The target is the bacterial ATP-dependent Clp protease adapter protein ClpS: MAAETLTLPKKKTDTRPKDDVKKQPPYHVILLNDDDHTFDYVIHMMQTLFGYPREKGYQIALEVHTKGRAIVLTTTKEHAELKRDQIHAFGPDPLLPRSKGSMSAVIEPAE

The starting binder is an antibody Fv: VH: EVQLVESGGGLVQPGGSLRLSCAASGFTSEYDIIVWVRQAPGKGLEWVAFIILYGGNTYYADTMKGRFTISRDNSKNTLYLQMNSLRAEDTAVYYCTRSPATVYQLLVWGQGTLVTVSS VL: DIQMTQSPSSLSASVGDRVTITCSASSSVNNVYWYQQKPGKSPKPWIYRTSNLESGVPSRFSGSGSGTDFTLTISSLQPEDFATYYCQHYYNGKYTFGQGTKVEIK

Predicted complex (target, then binder):
């Protein structure tokens, strides 16, 4: 395409759209530990919401346990928002009577 | 509804060995964590070791590392704490505990087994 | 490694008194967990994640705190509250307990 027009306002030969695509980075979906959900729950949620095999669900659960949080998906902003909302709607852990609701997740821009 | 029973405590001489057992009954999960905690007479609680049952990852308190080892049978319903090179300061009631893995609190406790290390 | 220090080591108080037990961490921690232990018995889970009462724990108990300073409070001490209370923290493969606080009824 033509380079940007720096000097003359001609026929509106468009400056190329900036190669800076507005810096739309992917987003991380981050699952947070809350002490109210078991590994069984986390693994099941990872399988149901993300289609992950059991071993990947286990590794995510282990990281949530050991570090308090884990990145479960890196994707577009809108998709990350959907997945965060699905996590927030997944419900209490039936294996843990004190569990009253869903786990928490946040999204963050990835570098 | 989960119940834990420790066994294998007793009197042993310094330098000796002892193997404690922790048996679970009732509803359990393969993802549970088993934590060993001890309490010397008249003293507070001290963490010894733990295992995450799925995958078998083990963790030990620094002062126990190299002397104590967690193992299990094929059924995974009984865990063992092998204690070697025992010292007088290892005298304590040893508890096993069981919790779901994302839970940091030690939820279910056995009644404990007494280990006495004395010449 | 994080050390957990409880204060006081023991206390005596009358039925009806407000009792406060503190747990101080050597560096900032996210949460602490409390246990009640009566003589000759195993510890019982009591308060989780700093401020949440375990099922069956009377509402006169409360937990609070953040950073390095955490408390367990009994608003009106009852005879059945005679016990030793322990705080606990977990991080990255390590469990740490406070040394305990013994509560005696006058």
């Amino acid at each position: 395409m033509a380079a940007e027009t720096l000097t003359l306002p001609k026929k509106k030969t468009d400056t190329r759209p900036k190669d800076d695509v507005k810096k739309q980075p992917p987003y991380h979906v981050i699952l947070l530990n809350d002490d109210d959900h078991t590994f069984d729950y986390v693994i099941h949620m990872m399988q149901t919401l993300f289609g992950y095999p059991r071993e990947k669900g286990y590794q995510i659960a282990l990281e949530v346990h050991t570090k308090g949080r884990a990145i479960v998906l890196t994707t577009t902003k809108e998709h990350a928002e959907l997945k965060r909302d699905q996590i927030h709607a997944f419900g209490p852990d039936p294996l843990l009577p004190r569990s009253k609701g869903s786990m928490s997740a946040v999204i963050e821009p990835a570098e | 509804e989960v119940q834990l029973v420790e066994s294998g405590g007793g009197l042993v001489q310094p330098g000796g060995s002892l193997r404690l057992s922790c048996a679970a009954s009732g509803f359990t999960s393969e993802y549970d964590i088993i934590v060993w905690v001890r309490q010397a007479p008249g003293k507070g609680l001290e963490w010894v070791a733990f295992i995450i049952l799925y995958g078998g990852n083990t963790y030990y308190a620094d002062t126990m590392k190299g002397r104590f080892t967690i193992s299990r049978d094929n059924s995974k319903n009984t865990l063992y704490l092998q204690m070697n090179s025992l010292r007088a300061e290892d005298t304590a009631v040893y508890y096993c505990t069981r919790s779901p893995a994302t839970v940091y609190q030690l939820l279910v406790w056995g009644q404990g087994t007494l280990v006495t290390v004395s010449s | 490694d994080i050390q957990m220090t409880q204060s006081p080591s023991s206390l005596s108080a009358s039925v009806g008194d407000r009792v406060t037990i503190t747990c101080s961490a050597s560096s900032s921690v996210n949460n602490v967990y409390w246990y009640q232990q009566k003589p000759g018995k195993s510890p019982k889970p009591w308060i989780y994640r700093t401020s949440n009462l375990e099922s069956g724990v009377p509402s006169r108990f409360s937990g609070s705190g953040s950073g390095t300073d955490f408390t367990l409070t009994i608003s009106s001490l009852q005879p059945e509250d005679f016990a030793t209370y322990y705080c606990q923290h977990y991080y990255n493969g390590k469990y740490t307990f406070g040394q305990g606080t013994k509560v005696e009824i006058k």

Residues are numbered sequentially along each chain, without an antibody numbering scheme. Binder residues are marked heavy or light; all others belong to ClpS. Every structure and outcome here is a computed prediction, and none has been measured.

The site combines a ClpS loop, Asn33 to Thr38, that is rich in aspartate, with helices bearing Phe39, Tyr58 and His65, and a second loop bearing Leu96 and Arg98. Each mutant is made from the best design so far, the incumbent, and compared with it.

## Mutant 1: heavy Val103→Ile

Heavy Val103→Ile appears to leave predicted affinity where it was. The valine, in CDR-H3, only grazes the target, whereas the longer isoleucine rests against Asp35, Asp36 and Leu96. Extra hydrocarbon beside charged residues may be worth little, and the incumbent stands.

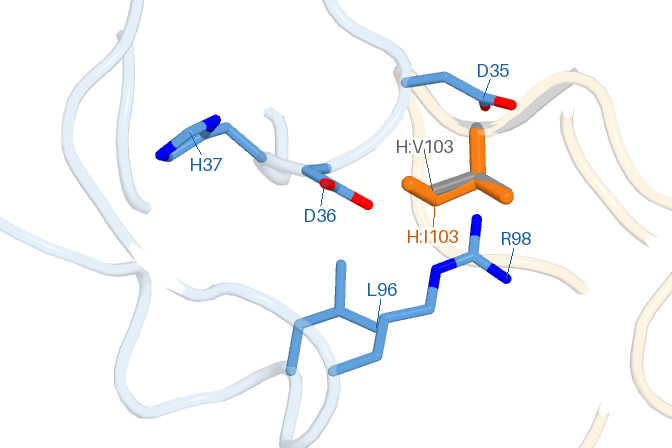
Heavy Val103→Ile, with the old side chain in gray, the new in orange, and target residues including Asp35, Asp36 and Leu96 in blue. In every panel, a dashed line is a polar contact in that particular model; the text goes by what most predictions agree on, which may be fewer bonds.

## Mutant 2: heavy Val103→Asn

Given heavy Val103→Asn, the model expects diminished binding. Asparagine lies against target Asp35, and nearby contacts shift. Heavy Thr102 trades its backbone hydrogen bond with Asn33 for one with His65 and meets Thr38, while heavy Ile33 and heavy Pro100 lose their packing. A polar group here may unsettle the loop, and valine stays.

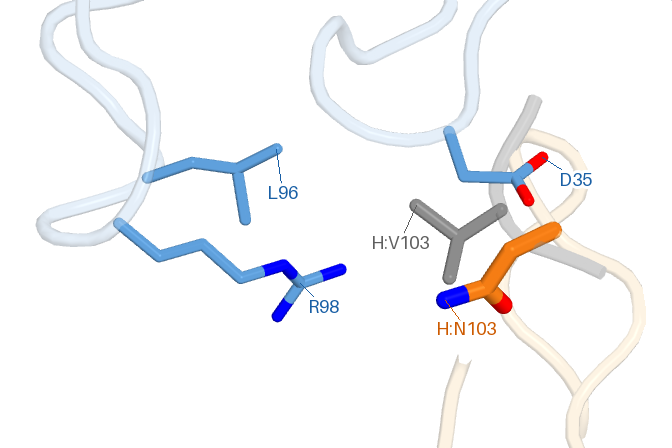
Heavy Val103→Asn beside target Asp35, Leu96 and Arg98.

## Mutant 3: heavy Tyr31→Phe

Put simply, heavy Tyr31→Phe is predicted to leave the binder holding on about as before. This CDR-H1 ring still covers target Phe39, Asp40, Ile43 and Tyr58. Its hydrogen bond to Arg54 disappears, as does the packing of heavy Tyr54 on that arginine, suggesting that neither matters much. Tyrosine is retained.

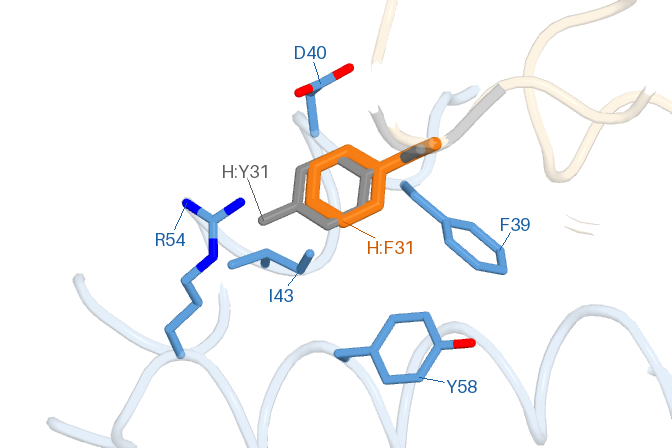
Heavy Tyr31→Phe among target Phe39, Asp40, Ile43, Arg54 and Tyr58.

## Mutant 4: heavy Val103→Glu and light Arg49→Thr

With heavy Val103→Glu and light Arg49→Thr, predicted binding moves sharply downward. The complex cannot be modelled reliably, so the new contacts are unknown. In the incumbent, light Arg49 of CDR-L2 forms a salt bridge with target Asp36 and a hydrogen bond to the backbone of Asp34. Removing a positive charge and adding a negative one near this acidic loop plausibly causes repulsion, although neither mutation can be blamed alone. Both are discarded.

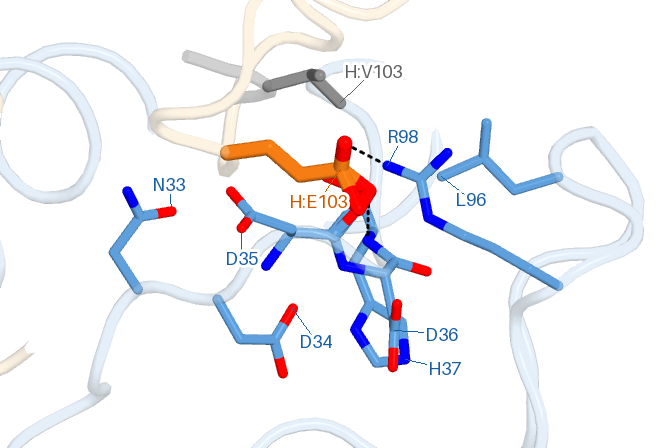
Heavy Val103→Glu with target Asn33 to His37, Leu96 and Arg98.

## Mutant 5: heavy Gly55→Tyr

It would seem that heavy Gly55→Tyr leaves predicted affinity lower. The glycine, in CDR-H2, just brushes target Tyr58. A bulky ring may be hard to accommodate here, but without a trustworthy structure of the mutant, contacts cannot explain the loss. Glycine stays.

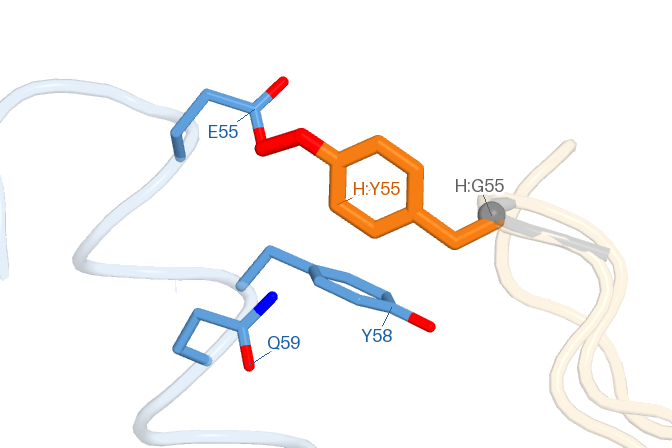
Heavy Gly55→Tyr near target Glu55, Tyr58 and Gln59.

## Mutant 6: heavy Thr102→Gly and light Gly93→Ala

Given heavy Thr102→Gly and light Gly93→Ala, the model expects improved binding. The threonine lies against target His37 and Phe39 and hydrogen-bonds to Asn33 and His37; glycine instead makes a backbone hydrogen bond to His65. In CDR-L3, the new alanine reaches Thr66 from a position that had no steady contact. Target Asp35 gains a salt bridge with light Arg49 and loses its bond to the backbone of heavy Tyr104.

The benefit could come from a less crowded CDR-H3, the added methyl contact, or both. The double mutant becomes the incumbent.

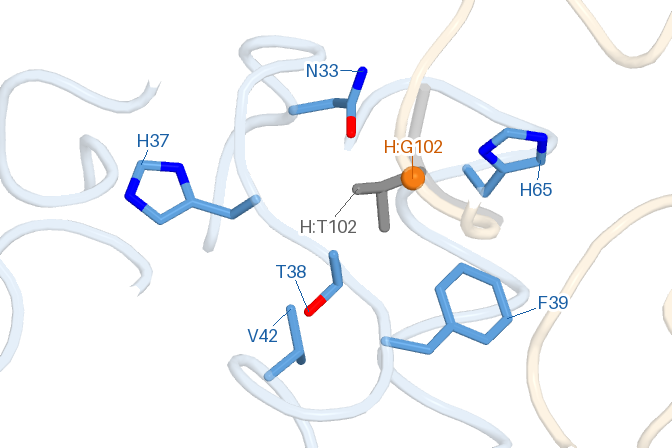
Heavy Thr102→Gly with target Asn33, His37, Phe39 and His65.

## Mutant 7: light Tyr48→Gln

In plain terms, light Tyr48→Gln is expected to leave the grip on ClpS much the same. The framework tyrosine lies against target Arg98, which glutamine scarcely reaches. A new hydrogen bond from the backbone of light Leu53 to Arg98 may compensate. The mutation is not kept.

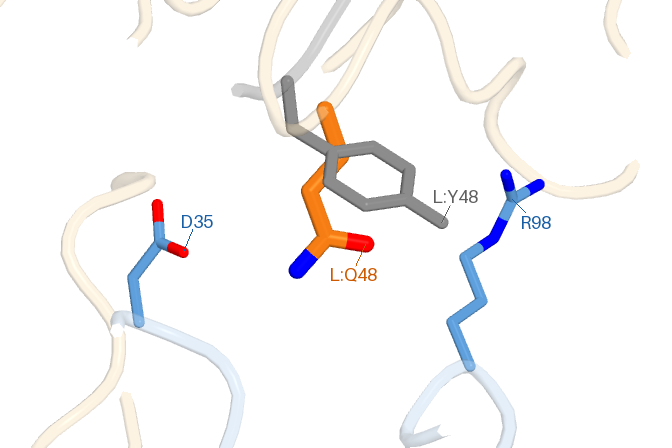
Light Tyr48→Gln beside target Asp35 and Arg98.

## Mutant 8: heavy Tyr31→His

For heavy Tyr31→His, predicted binding shows no clear movement. Histidine keeps contact with target Asp40 and hydrogen-bonds to it and to Arg54, but gives up packing on Phe39, Ile43 and Tyr58. Polar gains may offset hydrophobic losses, and the incumbent keeps tyrosine.

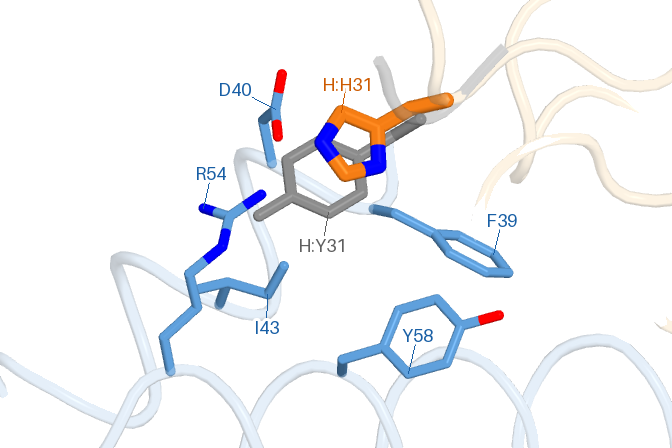
Heavy Tyr31→His among target Phe39, Asp40, Ile43, Arg54 and Tyr58.

## Mutant 9: heavy Gly55→Glu

Heavy Gly55→Glu seems to leave computed affinity where it was. Unlike glycine, glutamate packs against target Tyr58 and hydrogen-bonds to Gln59. Neighbouring CDR-H2 residues meet Tyr58 and Leu62, while light Arg49 loses its salt bridge with Asp35. A flexible side chain may fit here more easily than a ring, but the added contacts bring no net gain, and glycine remains.

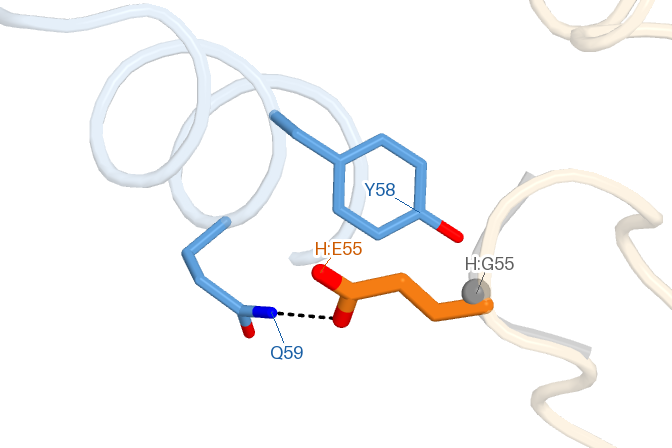
Heavy Gly55→Glu beside target Tyr58 and Gln59.

## Mutant 10: heavy Ala101→Gly

Given heavy Ala101→Gly, the model expects stronger binding. The methyl contact with target Phe39 goes, but the hydrogen bond between the two backbones survives. Heavy Ile52 now meets Tyr58, the backbone of heavy Tyr104 regains Asp35, and light Ala93 forms a backbone bond with Thr66, although light Arg49 loses its bridge to Asp35. Glycine's small size and conformational freedom may let CDR-H3 settle more comfortably. This mutant becomes the incumbent.

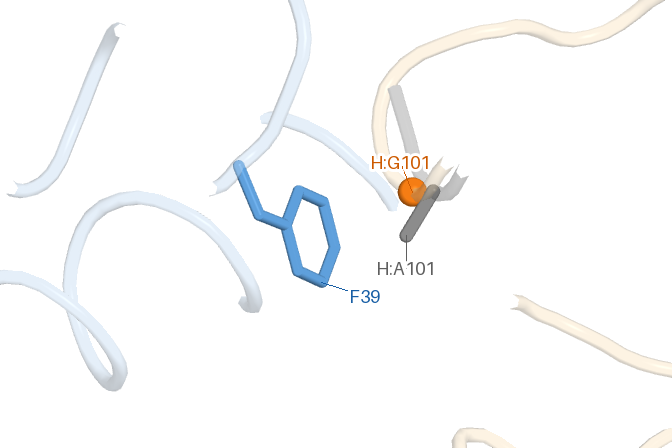
Heavy Ala101→Gly beside target Phe39.

## Mutant 11: heavy Gly102→Trp

Put simply, heavy Gly102→Trp is predicted to make the binder stick less tightly. In place of glycine's backbone bond to target His65, tryptophan touches a broad patch including Asn33, His37, Phe39, Val42, Val64 and Met103. Burying the ring may cost more, in strain or in water stripped from polar groups, than the packing returns. Glycine is retained.

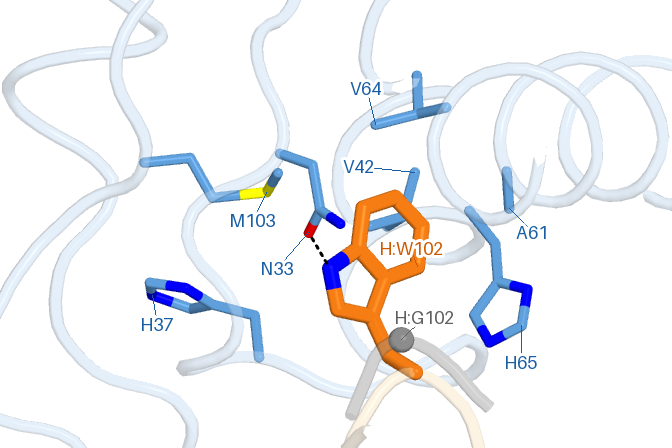
Heavy Gly102→Trp among target Asn33, His37, Val42, Val64, His65 and Met103.

## Mutant 12: heavy Tyr104→Gly

With heavy Tyr104→Gly, the direction of predicted binding is upward. The tyrosine packs against target Asn33, Asp35 and His65 and makes hydrogen bonds with each; glycine has only a backbone-to-backbone bond with Asp35. Elsewhere, heavy Gln105 gains a hydrogen bond to Arg98, and light Asn92 meets Thr66 and bonds to the backbone of Lys67. Heavy Gly102 loses its bond to His65, and light Tyr33 lets go of Asp35.

Removing the ring may allow CDR-L3 a closer approach, though the contacts alone do not settle the balance. The mutant takes over as incumbent.

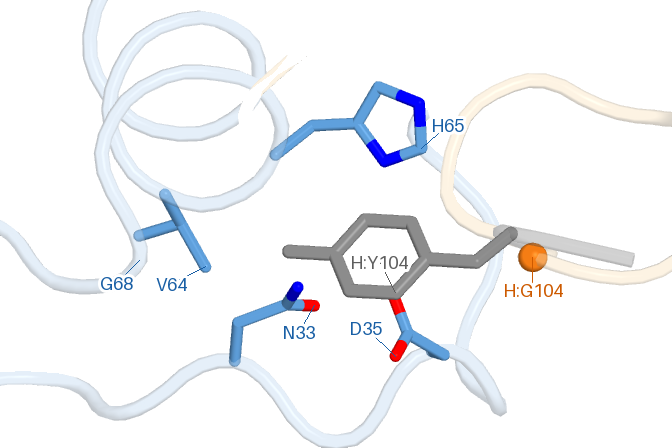
Heavy Tyr104→Gly with target Asn33, Asp35 and His65.

## Mutant 13: heavy Tyr54→Glu

It would seem that heavy Tyr54→Glu leaves modelled affinity about level. This CDR-H2 position loses its hydrogen bond to target Glu55 but keeps its packing and backbone bond with Tyr58, and heavy Gly102 gains a backbone bond with Asp36. The ring appears dispensable, but with nothing gained the incumbent stands.

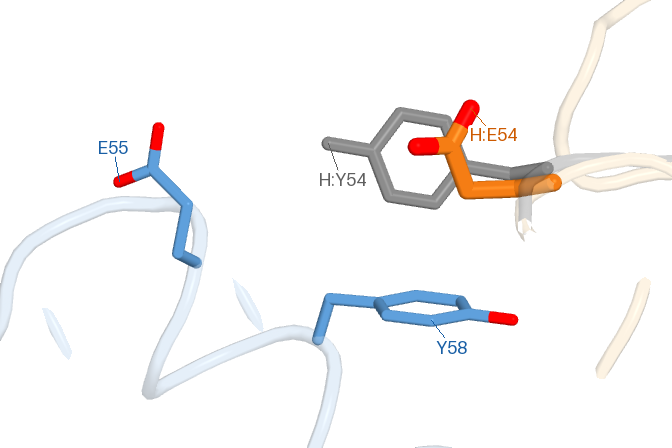
Heavy Tyr54→Glu beside target Glu55 and Tyr58.

## Mutant 14: heavy Gly102→Asn

Given heavy Gly102→Asn, the model expects greatly diminished binding. The glycine now only skims the target, whereas asparagine presses on Thr38 and Phe39 and hydrogen-bonds to His65 and the backbone of His37. Meanwhile heavy Val103 loses Leu96, and light Asn92 loses its bond to Lys67. The local bonds may come at the expense of the wider fit, and the mutation is dropped.

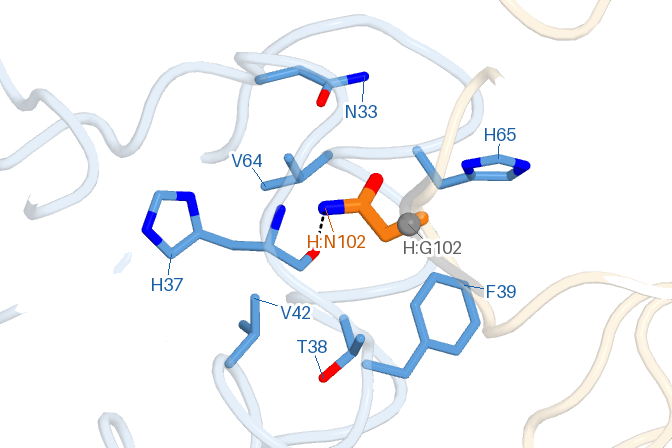
Heavy Gly102→Asn among target His37, Thr38, Phe39 and His65.

## Mutant 15: light Glu54→Gln and light Tyr90→Lys

In short, light Glu54→Gln with light Tyr90→Lys is predicted to leave the binder sticking much as before. The glutamine, in CDR-L2, forfeits a salt bridge with target Arg98. The lysine, in CDR-L3, forms one with Asp35 and keeps tyrosine's packing on His65 and its bond to that residue's backbone, though not to its side chain. The effects may cancel, or both may be small. Neither mutation is kept.

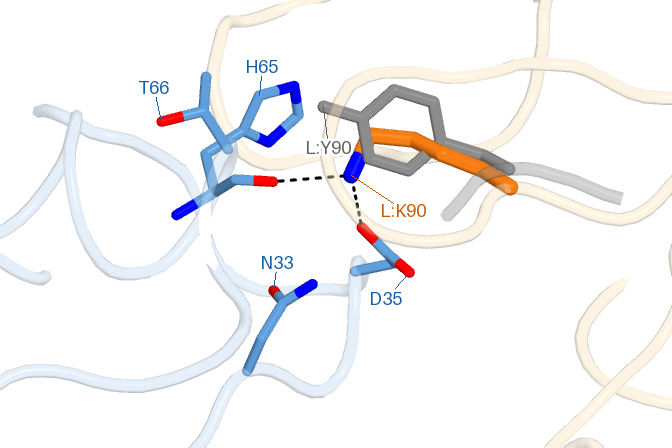
Light Tyr90→Lys with target Asn33, Asp35, His65 and Thr66.

## The resulting design

The best design is mutant 12, which carries heavy Ala101→Gly, heavy Thr102→Gly, heavy Tyr104→Gly and light Gly93→Ala. It is predicted to bind far better than the starting Fv, and its interface is modelled with confidence.

Its sequence is: VH: EVQLVESGGGLVQPGGSLRLSCAASGFTSEYDIIVWVRQAPGKGLEWVAFIILYGGNTYYADTMKGRFTISRDNSKNTLYLQMNSLRAEDTAVYYCTRSPGGVGQLLVWGQGTLVTVSS VL: DIQMTQSPSSLSASVGDRVTITCSASSSVNNVYWYQQKPGKSPKPWIYRTSNLESGVPSRFSGSGSGTDFTLTISSLQPEDFATYYCQHYYNAKYTFGQGTKVEIK

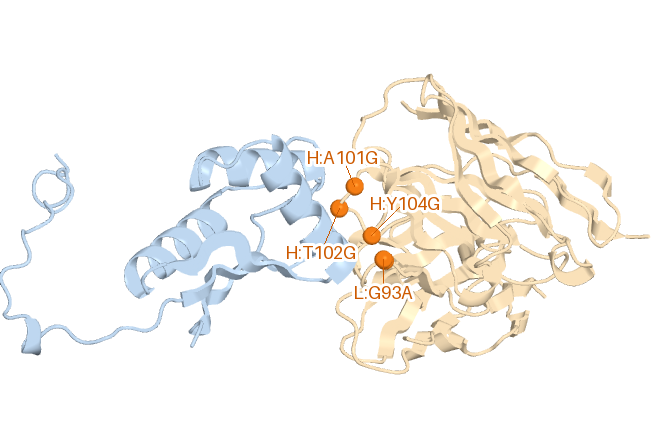
The whole final complex, with ClpS in pale blue, the binder in pale orange, and side chains that differ from the start as orange spheres.

## What ClpS asks of a binder

The predictions favor a CDR-H3 with little bulk. Glycines at heavy 101 and 104 bond backbone to backbone with target Phe39 and Asp35, and each helps as a single mutation. Glycine at heavy 102 outperforms tryptophan and asparagine, although its advantage over threonine cannot be separated from that of light Ala93 against Thr66. Heavy 103 suits valine or isoleucine, next to Leu96.

Around this loop, the favored design sets the positive light Arg49 against Asp36, heavy Ile33 and light Tyr90 against His65, and light Asn92 along Thr66 to Gly68. Heavy 31, by Asp40, accepts tyrosine, phenylalanine or histidine, and heavy 54, by Tyr58, accepts tyrosine or glutamate. The light-chain contacts with Arg98 also appear tolerant of change.

The predictions argue against filling heavy 102, placing asparagine at heavy 103 or tyrosine at heavy 55, and combining an acidic heavy 103 with the loss of light Arg49. At this site they tend to reward room for the backbone to fit above additional side-chain contact.